# Side-chain changes in a minibinder against a restriction endonuclease

The target is a restriction endonuclease, a type of DNA-cutting enzyme, and the chain used here may be just one domain of it.

Target sequence: MPSPEEEPVEEQVNFYEDTRARADELISDIIARIDPYDFQDLVAAVLRAMGFRTRVSPPGPDGGTDIVAHPDPLGFEQPRICVQVKHTKGSTGAPDVRNFRATLGPDDKGLFVSTGGFSSDANREPLRAGPALTLMDRDRFVDLLTEHYEQMEPEYQAMVPLRKVYIPVKTE

Starting binder, an 82-residue minibinder with three helices: SREDKRLLNMVTQDLVRALARLREEGANPKEYYLRVVVVARRSMQKEVTKEIKETFKDAKAEGMDYKYEIEFILPEEELLLQ

A model of the two together, with the target as the first chain:
Amino acid sequence: MPSPEEEPVEEQVNFYEDTRARADELISDIIARIDPYDFQDLVAAVLRAMGFRTRVSPPGPDGGTDIVAHPDPLGFEQPRICVQVKHTKGSTGAPDVRNFRATLGPDDKGLFVSTGGFSSDANREPLRAGPALTLMDRDRFVDLLTEHYEQMEPEYQAMVPLRKVYIPVKTE
Amino acid sequence: SREDKRLLNMVTQDLVRALARLREEGANPKEYYLRVVVVARRSMQKEVTKEIKETFKDAKAEGMDYKYEIEFILPEEELLLQ
Repeated sequence: MPSPEEEPVEEQVNFYEDTRARADELISDIIARIDPYDFQDLVAAVLRAMGFRTRVSPPGPDGGTDIVAHPDPLGFEQPRICVQVKHTKGSTGAPDVRNFRATLGPDDKGLFVSTGGFSSDANREPLRAGPALTLMDRDRFVDLLTEHYEQMEPEYQAMVPLRKVYIPVKTE
Repeated sequence: SREDKRLLNMVTQDLVRALARLREEGANPKEYYLRVVVVARRSMQKEVTKEIKETFKDAKAEGMDYKYEIEFILPEEELLLQ
């Protein structure tokens, strides 16, 4: 005789994993539909939610840096974070990562955000000597956004509308 | 799948960041034996191993020739260890 009620822990683990994966997929789909210039502003908004002061570059042929972030309002303290944002379906390759890193000063820290992700060779570029460099794909950006969501300005929360829910768990 | 790609990218990026930090701290690779612990289902372990080996190969080319081992923990085992 089958006992359908004998699998509570394993089924709860699978349910939580499936629910989390579905939520991540839905959030990623919202991100994918955001206009590239709005996405730059969203990246800056997440950095502000983390406590940074940001300056977004105007649209145009500005080169490799879309956002500059500092810990302090006057921009005197380190780290000075230079951010490039690439919001396309295409994967970012090693040459683009190298070109961005070449624009950094010796004390700058680089953040490259690519919603299309990075090639394997690109992911290993930070091993090379030079200014510190962090590569952030869409999934890592979503993790960062959700971690700091409560501190984001309401305008940018509205761009990615989320609501937390509590899921009951069985305990003994 | 998207989750598989996410795992490979995360492992590579986290390992690269750790190696770069050791280099900044002046670590002598000959004095270290690194244990790389990865939570991954069995079907992904071959691909994760390949990515880790490629990363250490590139690190060796940059003067970071570490001895290392790879240890896998299954996702269900990680949850039970809480």

The site on the target includes a helical stretch carrying Ser120, Asn123, Arg124, Pro126 and Leu127, followed by loop residues Arg128 and Ala129. Another helical stretch supplies Arg138, Asp139, Arg140 and Asp143, and Glu10, Phe118 and Leu135 complete the site.

All structures and binding outcomes here are computed predictions, not measurements. Each variant is built on the baseline, the best design so far, and compared with it. Mutations are always in the binder.

1. The first variant has arginine in place of Met10 and glutamate in place of Arg17, both in helix 1. Predicted affinity improves. Arg17 sat near the target's Arg140, positive against positive, whereas Glu17 forms a salt bridge with it, as the binder's Asp14 did before. Met10 only grazed Arg140, while Arg10 pairs with the target's Asp143. Better charge matching probably explains the gain, though neither mutation can be credited alone. Both enter the baseline.

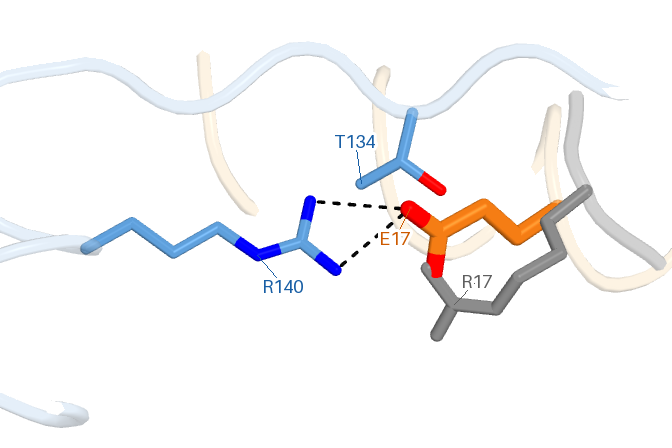
Glutamate in place of Arg17 near Thr134 and Arg140, with the old side chain gray, the new one orange and target residues blue. Dashes in these pictures mark polar contacts in a single prediction; the text follows the consensus of the predictions, so the two can differ.

2. Glutamine in place of Glu54, in helix 2, seems not to matter for predicted binding. The glutamate hardly reached the target's Arg124, and the neutral glutamine packs against it. An added contact need not bring a benefit, and the baseline stands.

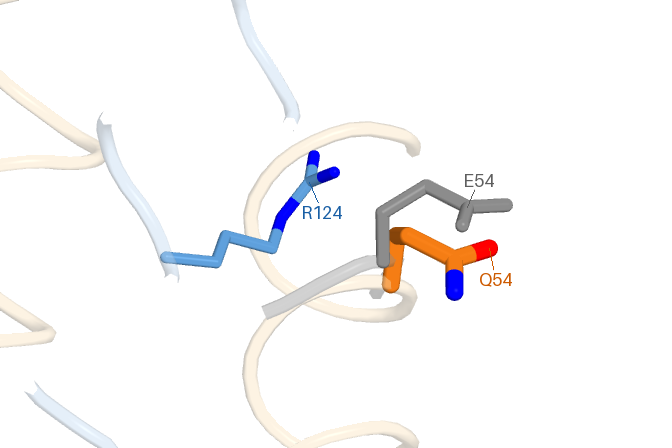
Glutamine in place of Glu54, beside the target's Arg124.

3. With alanine in place of Leu79, in helix 3, predicted binding stays flat. The leucine rested on the target's Val9 and Val13, which alanine is too short to reach consistently. This hydrophobic contact appears dispensable. The baseline keeps its leucine.

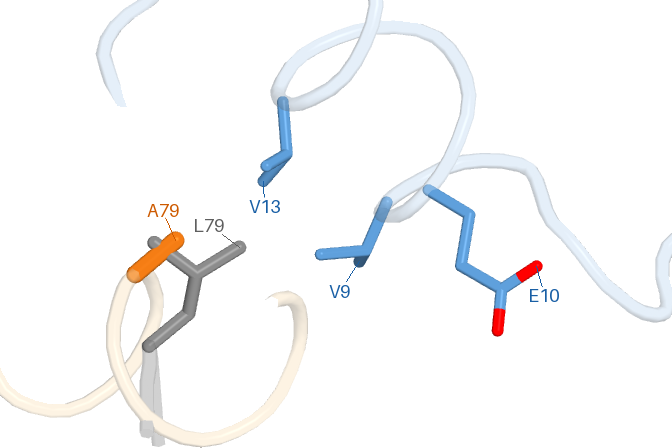
Alanine in place of Leu79, with the target's Val9, Glu10 and Val13.

4. This variant puts proline in place of Arg6, tyrosine in place of Gln13 and glutamine in place of Glu51. It is predicted to be strongly affinity-lowering. No reliable binding arrangement emerges, so only the old contacts can guide us. Arg6 and Glu51 formed salt bridges with the target's Asp139 and Arg124 respectively, and Gln13 hydrogen-bonded to its Asn123 and Arg140. Proline could also distort helix 1, but the causes cannot be separated. The variant is dropped.

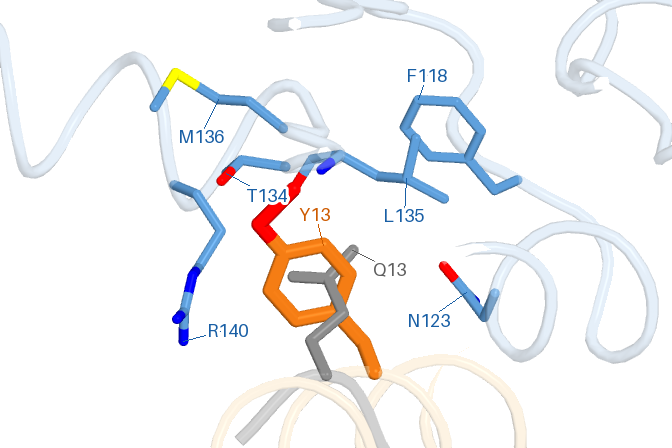
Tyrosine in place of Gln13, among target residues including Phe118, Asn123, Leu135 and Arg140.

5. Next come methionine in place of Arg6, glutamine in place of Arg23 and glutamine in place of Asp58. Predicted affinity falls. Met6 still touches the target's Asp139 but cannot pair with its charge. Gln23 gives up the hydrogen bonds that arginine, further along helix 1, made to the target backbone at Leu127 and Arg128. In helix 2, Gln58 trades a salt bridge with the target's Arg124 for a backbone hydrogen bond and added packing on Leu127. The new contacts apparently fail to compensate, and the baseline stands.

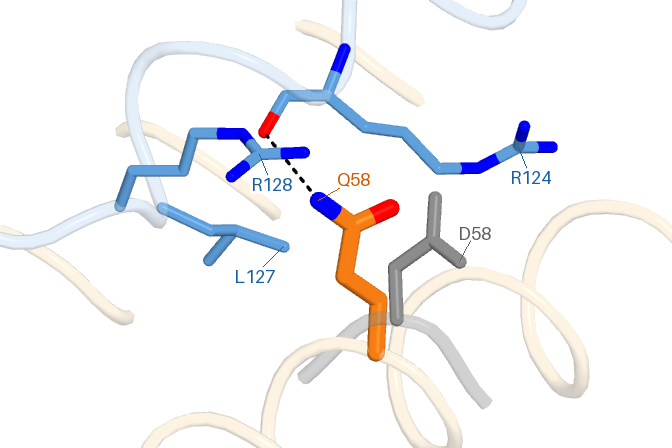
Glutamine in place of Asp58, with the target's Arg124, Leu127 and Arg128.

6. Consider arginine in place of Asn9, serine in place of Arg23, glutamine in place of Glu24 and isoleucine in place of Glu51. Together they seem to hurt predicted binding. Arg9 pairs with the target's Asp137 and Asp139, and Gln24 reaches its Gly130 and Ala132. However, Ser23 and Ile51 make no lasting contact, and the binder loses its hydrogen bonds to the target's Asn123 from positions 9 and 13. These losses plausibly outweigh the new salt bridges. Nothing is kept.

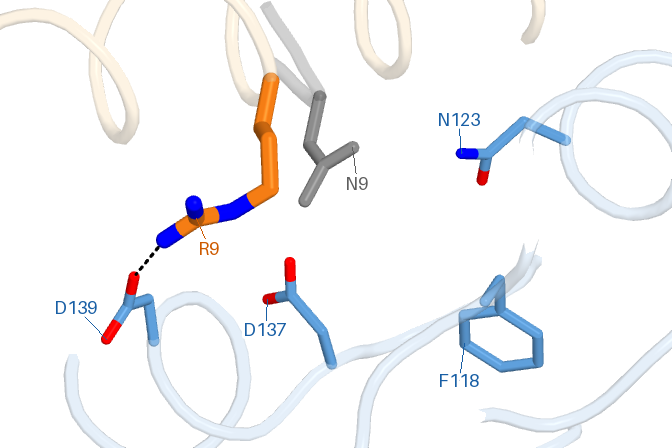
Arginine in place of Asn9, with the target's Phe118, Asn123, Asp137 and Asp139.

7. With serine in place of Asn9, proline in place of Lys46, glutamine in place of Glu54 and lysine in place of Leu80, predicted binding goes up. The smaller Ser9 preserves the hydrogen bond to the target's Asn123. Gln54 packs on the target's Arg124, although that made no difference alone in variant 2. Position 46, in helix 2, and position 80, in helix 3, have no persistent target contact before or after. The contacts leave the gain unexplained, and all four mutations join the baseline.

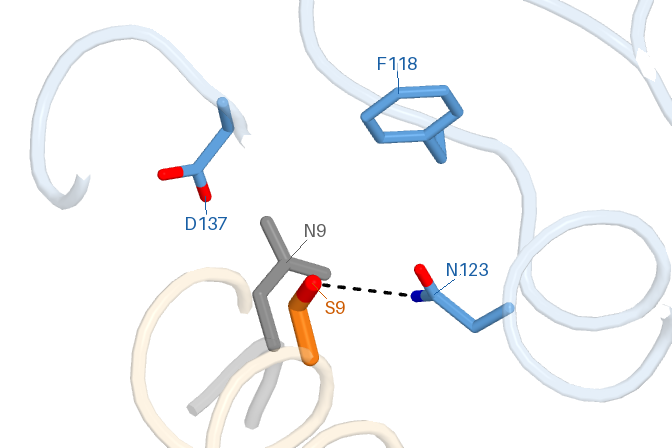
Serine in place of Asn9, with the target's Phe118, Asn123 and Asp137.

8. Isoleucine in place of Thr12, in helix 1, is predicted to be affinity-enhancing. Threonine packed on the target's Asn123, and isoleucine covers both Asn123 and Ser120. Both side chains are branched, but isoleucine is larger and nonpolar, so it probably fills the space better. Notice that polar target residues can offer a packing surface too. Here the credit belongs to a single mutation, which is carried forward.

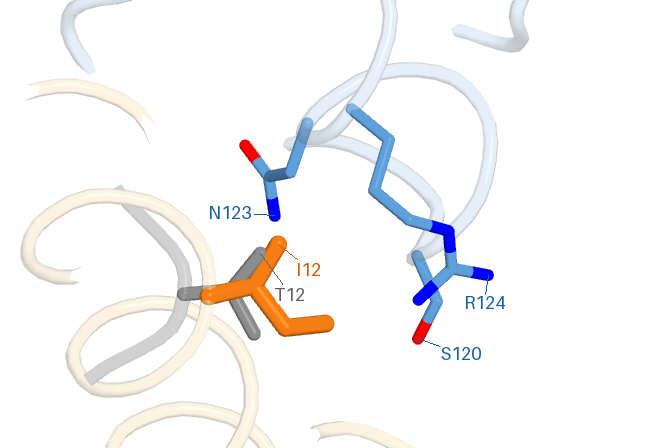
Isoleucine in place of Thr12, with the target's Ser120, Asn123 and Arg124.

9. Now take lysine in place of Arg6 and arginine in place of Ile12. Predicted affinity drops sharply. Lys6 touches the target's Asp139 without the former salt bridge. Arg12 replaces the packing on the target's Ser120 and Asn123 with a positive charge near its Arg124. The binder shifts, and its Ser9 and Gln13 lose their hydrogen bonds to Asn123. Repulsion at position 12 is a plausible cause, though not an isolated one. The baseline stands.

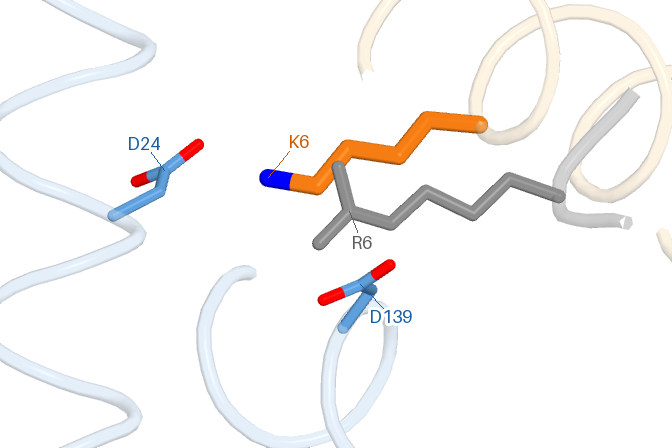
Lysine in place of Arg6, with the target's Asp24 and Asp139.

10. Asparagine in place of Asp14, alanine in place of Glu25 and alanine in place of Leu79 seem to have little effect on predicted binding. Positions 14 and 25, in helix 1, make no regular target contact in either form. Position 79 only brushes the target near Glu10 and Asn14. Little changes at the interface, and the mutations are not kept.

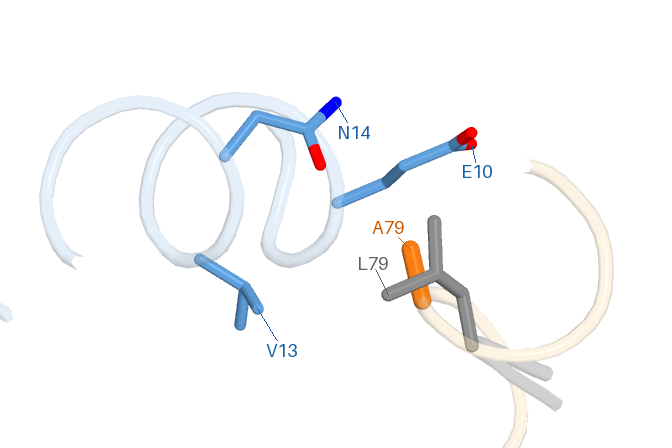
Alanine in place of Leu79, with the target's Glu10, Val13 and Asn14.

11. With leucine in place of Arg6, arginine in place of Glu17, serine in place of Glu62 and tryptophan in place of Met64, predicted binding goes down steeply. Leu6 cannot form a salt bridge with the target's Asp139, and Arg17 again faces the like charge of its Arg140. Ser62, in helix 2, largely lets go of the target's Arg128, while Trp64, in a loop, loses a faint contact with Leu127. The binder shifts, weakening helix 2's packing. The result fits the charge argument from variant 1 without proving it, and the variant is dropped.

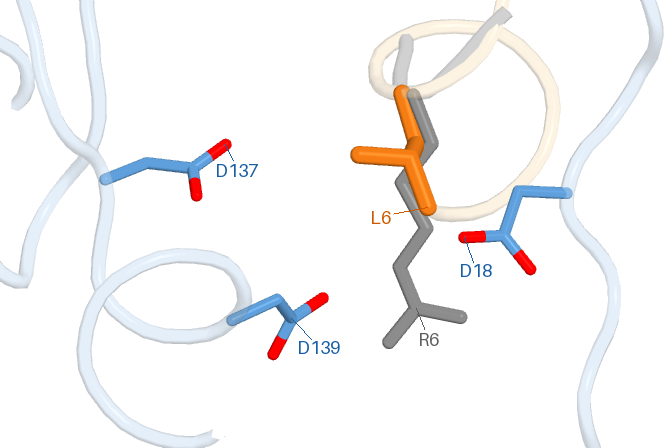
Leucine in place of Arg6 near the target's Asp18, Asp137 and Asp139, with the old binder laid onto the new pose.

12. Arginine in place of Lys53, alanine in place of Lys60 and alanine in place of Leu79 are predicted to be affinity-preserving. Neither helix 2 position engages the target before or after, and position 79 loses only a glancing contact. These side chains appear to contribute little. The baseline is unchanged.

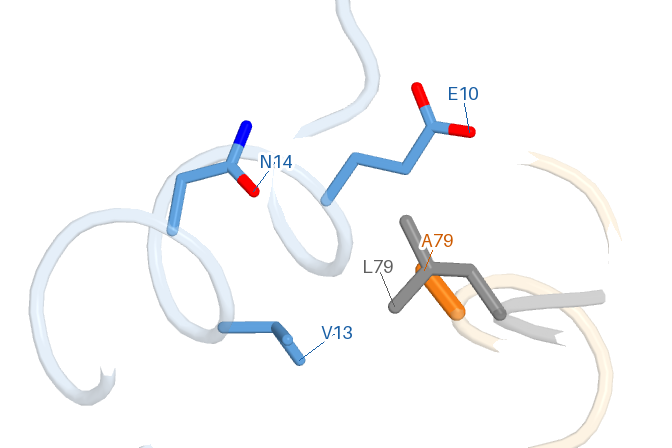
Alanine in place of Leu79, near Glu10, Val13 and Asn14 of the target.

13. This variant has threonine in place of Ile12, valine in place of Ala27 and alanine in place of Leu79. Predicted affinity diminishes. Thr12 still packs on the target's Asn123 but no longer on its Ser120. Position 27, in a loop, stays off the interface, and Ala79, here touching the target's Val13, has been neutral before. Undoing variant 8 is therefore the likeliest cause. The baseline keeps Ile12.

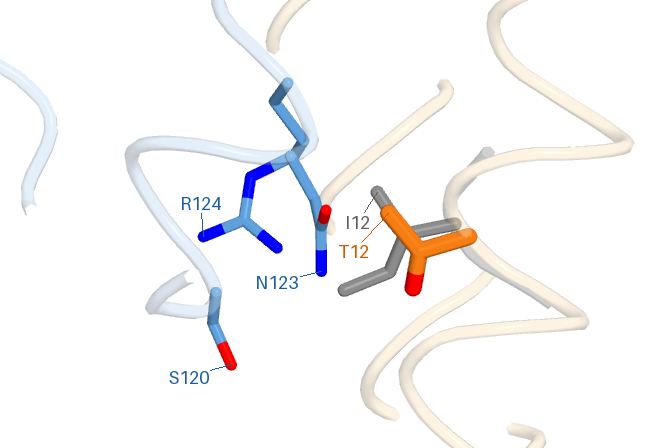
Threonine in place of Ile12, with the target's Ser120, Asn123 and Arg124.

14. Helix 1 receives tyrosine in place of Ser9, tyrosine in place of Val16, tryptophan in place of Glu17 and tyrosine in place of Arg23. The combination seems to hurt predicted binding severely. No dependable complex is modelled. On the target, the original residues supplied, in order, a hydrogen bond to Asn123, packing on Arg124, Pro126 and Leu127, a salt bridge with Arg140, and a backbone hydrogen bond to Leu127. Bulky rings probably crowd this face while removing its polar contacts. None is kept.

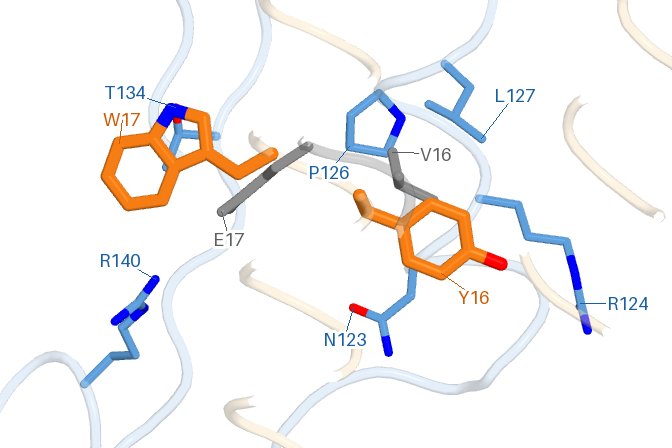
Tyrosine in place of Val16 and tryptophan in place of Glu17, with target residues including Arg124, Pro126, Leu127 and Arg140.

15. With arginine in place of Gln13, proline in place of Glu51 and glutamine in place of Glu76, predicted binding falls a long way. Arg13 gains a salt bridge with the target's Asp137, but loses the hydrogen bond to Asn123 and presses against the positive Arg140. Pro51 gives up the salt bridge with the target's Arg124 and may disturb helix 2. Gln76, in helix 3, packs on the target's Glu10. Positions 13 and 51 are the natural suspects, and the baseline stands.

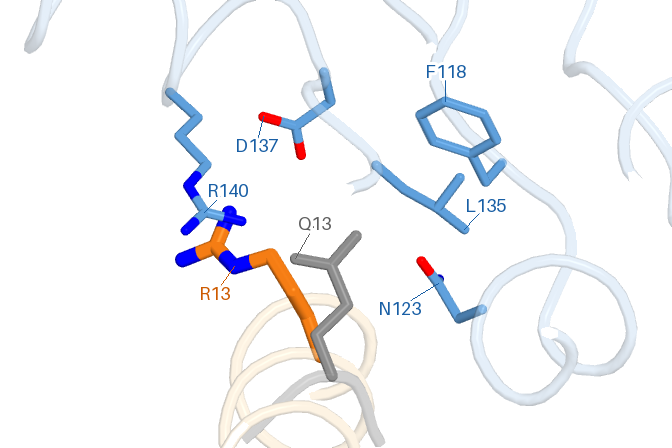
Arginine in place of Gln13, with target residues including Asn123, Asp137 and Arg140.

16. Glycine in place of Arg6 is predicted to be affinity-preserving. The salt bridge with the target's Asp139 disappears, but so does a like-charge approach to its Arg138, and the effects may cancel. This single mutation suggests that losing Arg6 was not in itself what harmed variants 4, 5, 9 and 11. The baseline retains the arginine.

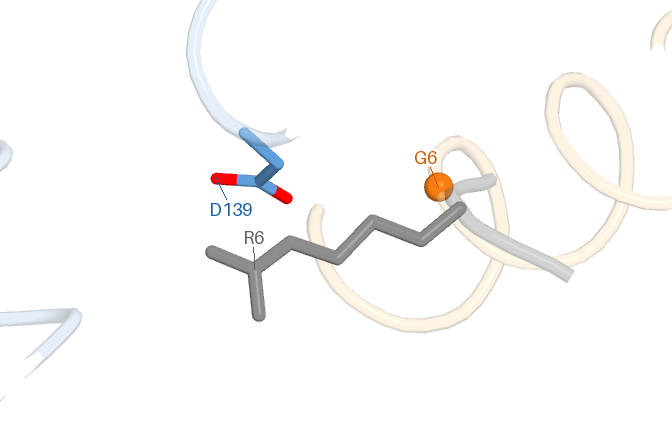
Glycine in place of Arg6, beside the target's Asp139.

17. Here we have phenylalanine in place of Leu7, valine in place of Ala20 and glutamine in place of Glu76. Predicted affinity improves. In helix 1, position 7 stays clear of the target, while Val20 reaches its Leu127, which alanine did not. Gln76 removes a negative charge near the target's Glu10, and the binder's Lys80 now pairs with that glutamate. Either the hydrophobic packing or the charge pairing could be responsible. All three mutations enter the baseline.

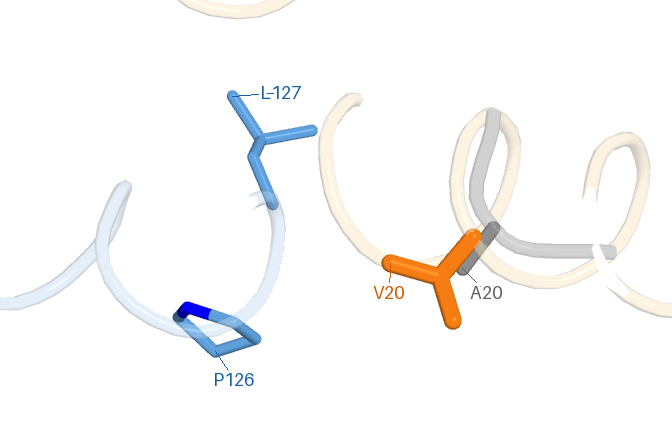
Valine in place of Ala20, with the target's Pro126 and Leu127.

18. Alanine in place of Val16 and valine in place of Asp58 seem not to matter, as a pair, for predicted binding. Ala16 keeps contact with the target's Leu127 but loses Arg124 and Pro126. Val58 forfeits the salt bridge with Arg124, yet packs on both it and Leu127. Packing gained may offset contacts lost. The baseline stands.

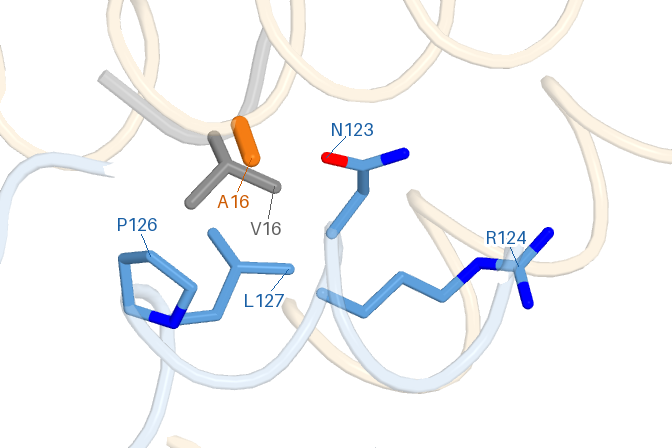
Alanine in place of Val16, with the target's Asn123, Arg124, Pro126 and Leu127.

The best design is variant 17, which also carries the mutations of variants 1, 7 and 8. Its predicted binding is far better than that of the starting design, and its interface is modelled with confidence.

Final sequence: SREDKRFLSRVIQDLVEALVRLREEGANPKEYYLRVVVVARRSMQPEVTKEIKQTFKDAKAEGMDYKYEIEFILPQEELKLQ

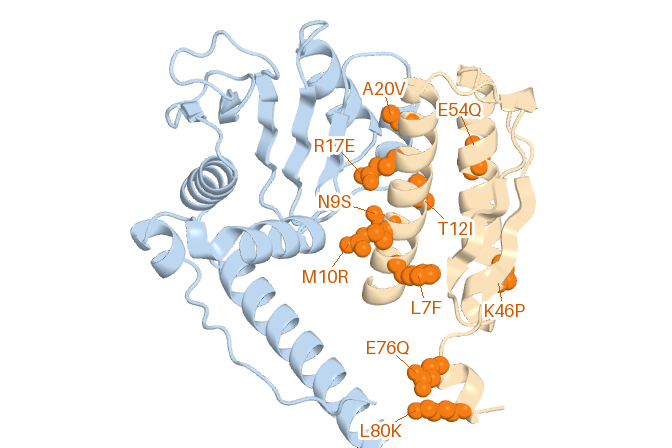
The final complex, with the target pale blue, the binder pale orange and side chains that differ from the start as orange spheres.

What does this target want from a binder? The predictions favor helices 1 and 2 laid against the target's stretch from Ser120 to Arg128. The clearest preference is for isoleucine at binder position 12, covering the target's Ser120 and Asn123. That asparagine also takes hydrogen bonds from the binder's Ser9 and Gln13. Around the target's Leu127, the favored design packs nonpolar side chains: Val16, Leu19, Val20, Ala59 and Met64.

The predictions also favor binder glutamates at 17 and 51, facing the target's Arg140 and Arg124 respectively, and arginine at 23, bonding to the backbone around its Leu127. Every variant that gives up one of these, or Gln13, has weaker predicted binding, although always alongside other mutations. The binder's Arg6 and Leu79 appear dispensable, and its Asp58 can yield to valine, at least together with Ala16.

The predictions argue against arginine at binder positions 12, 13 and 17, where it meets the target's own arginines. They also warn against crowding the contact face of helix 1 with aromatic rings and, more tentatively, against proline at positions 6 and 51.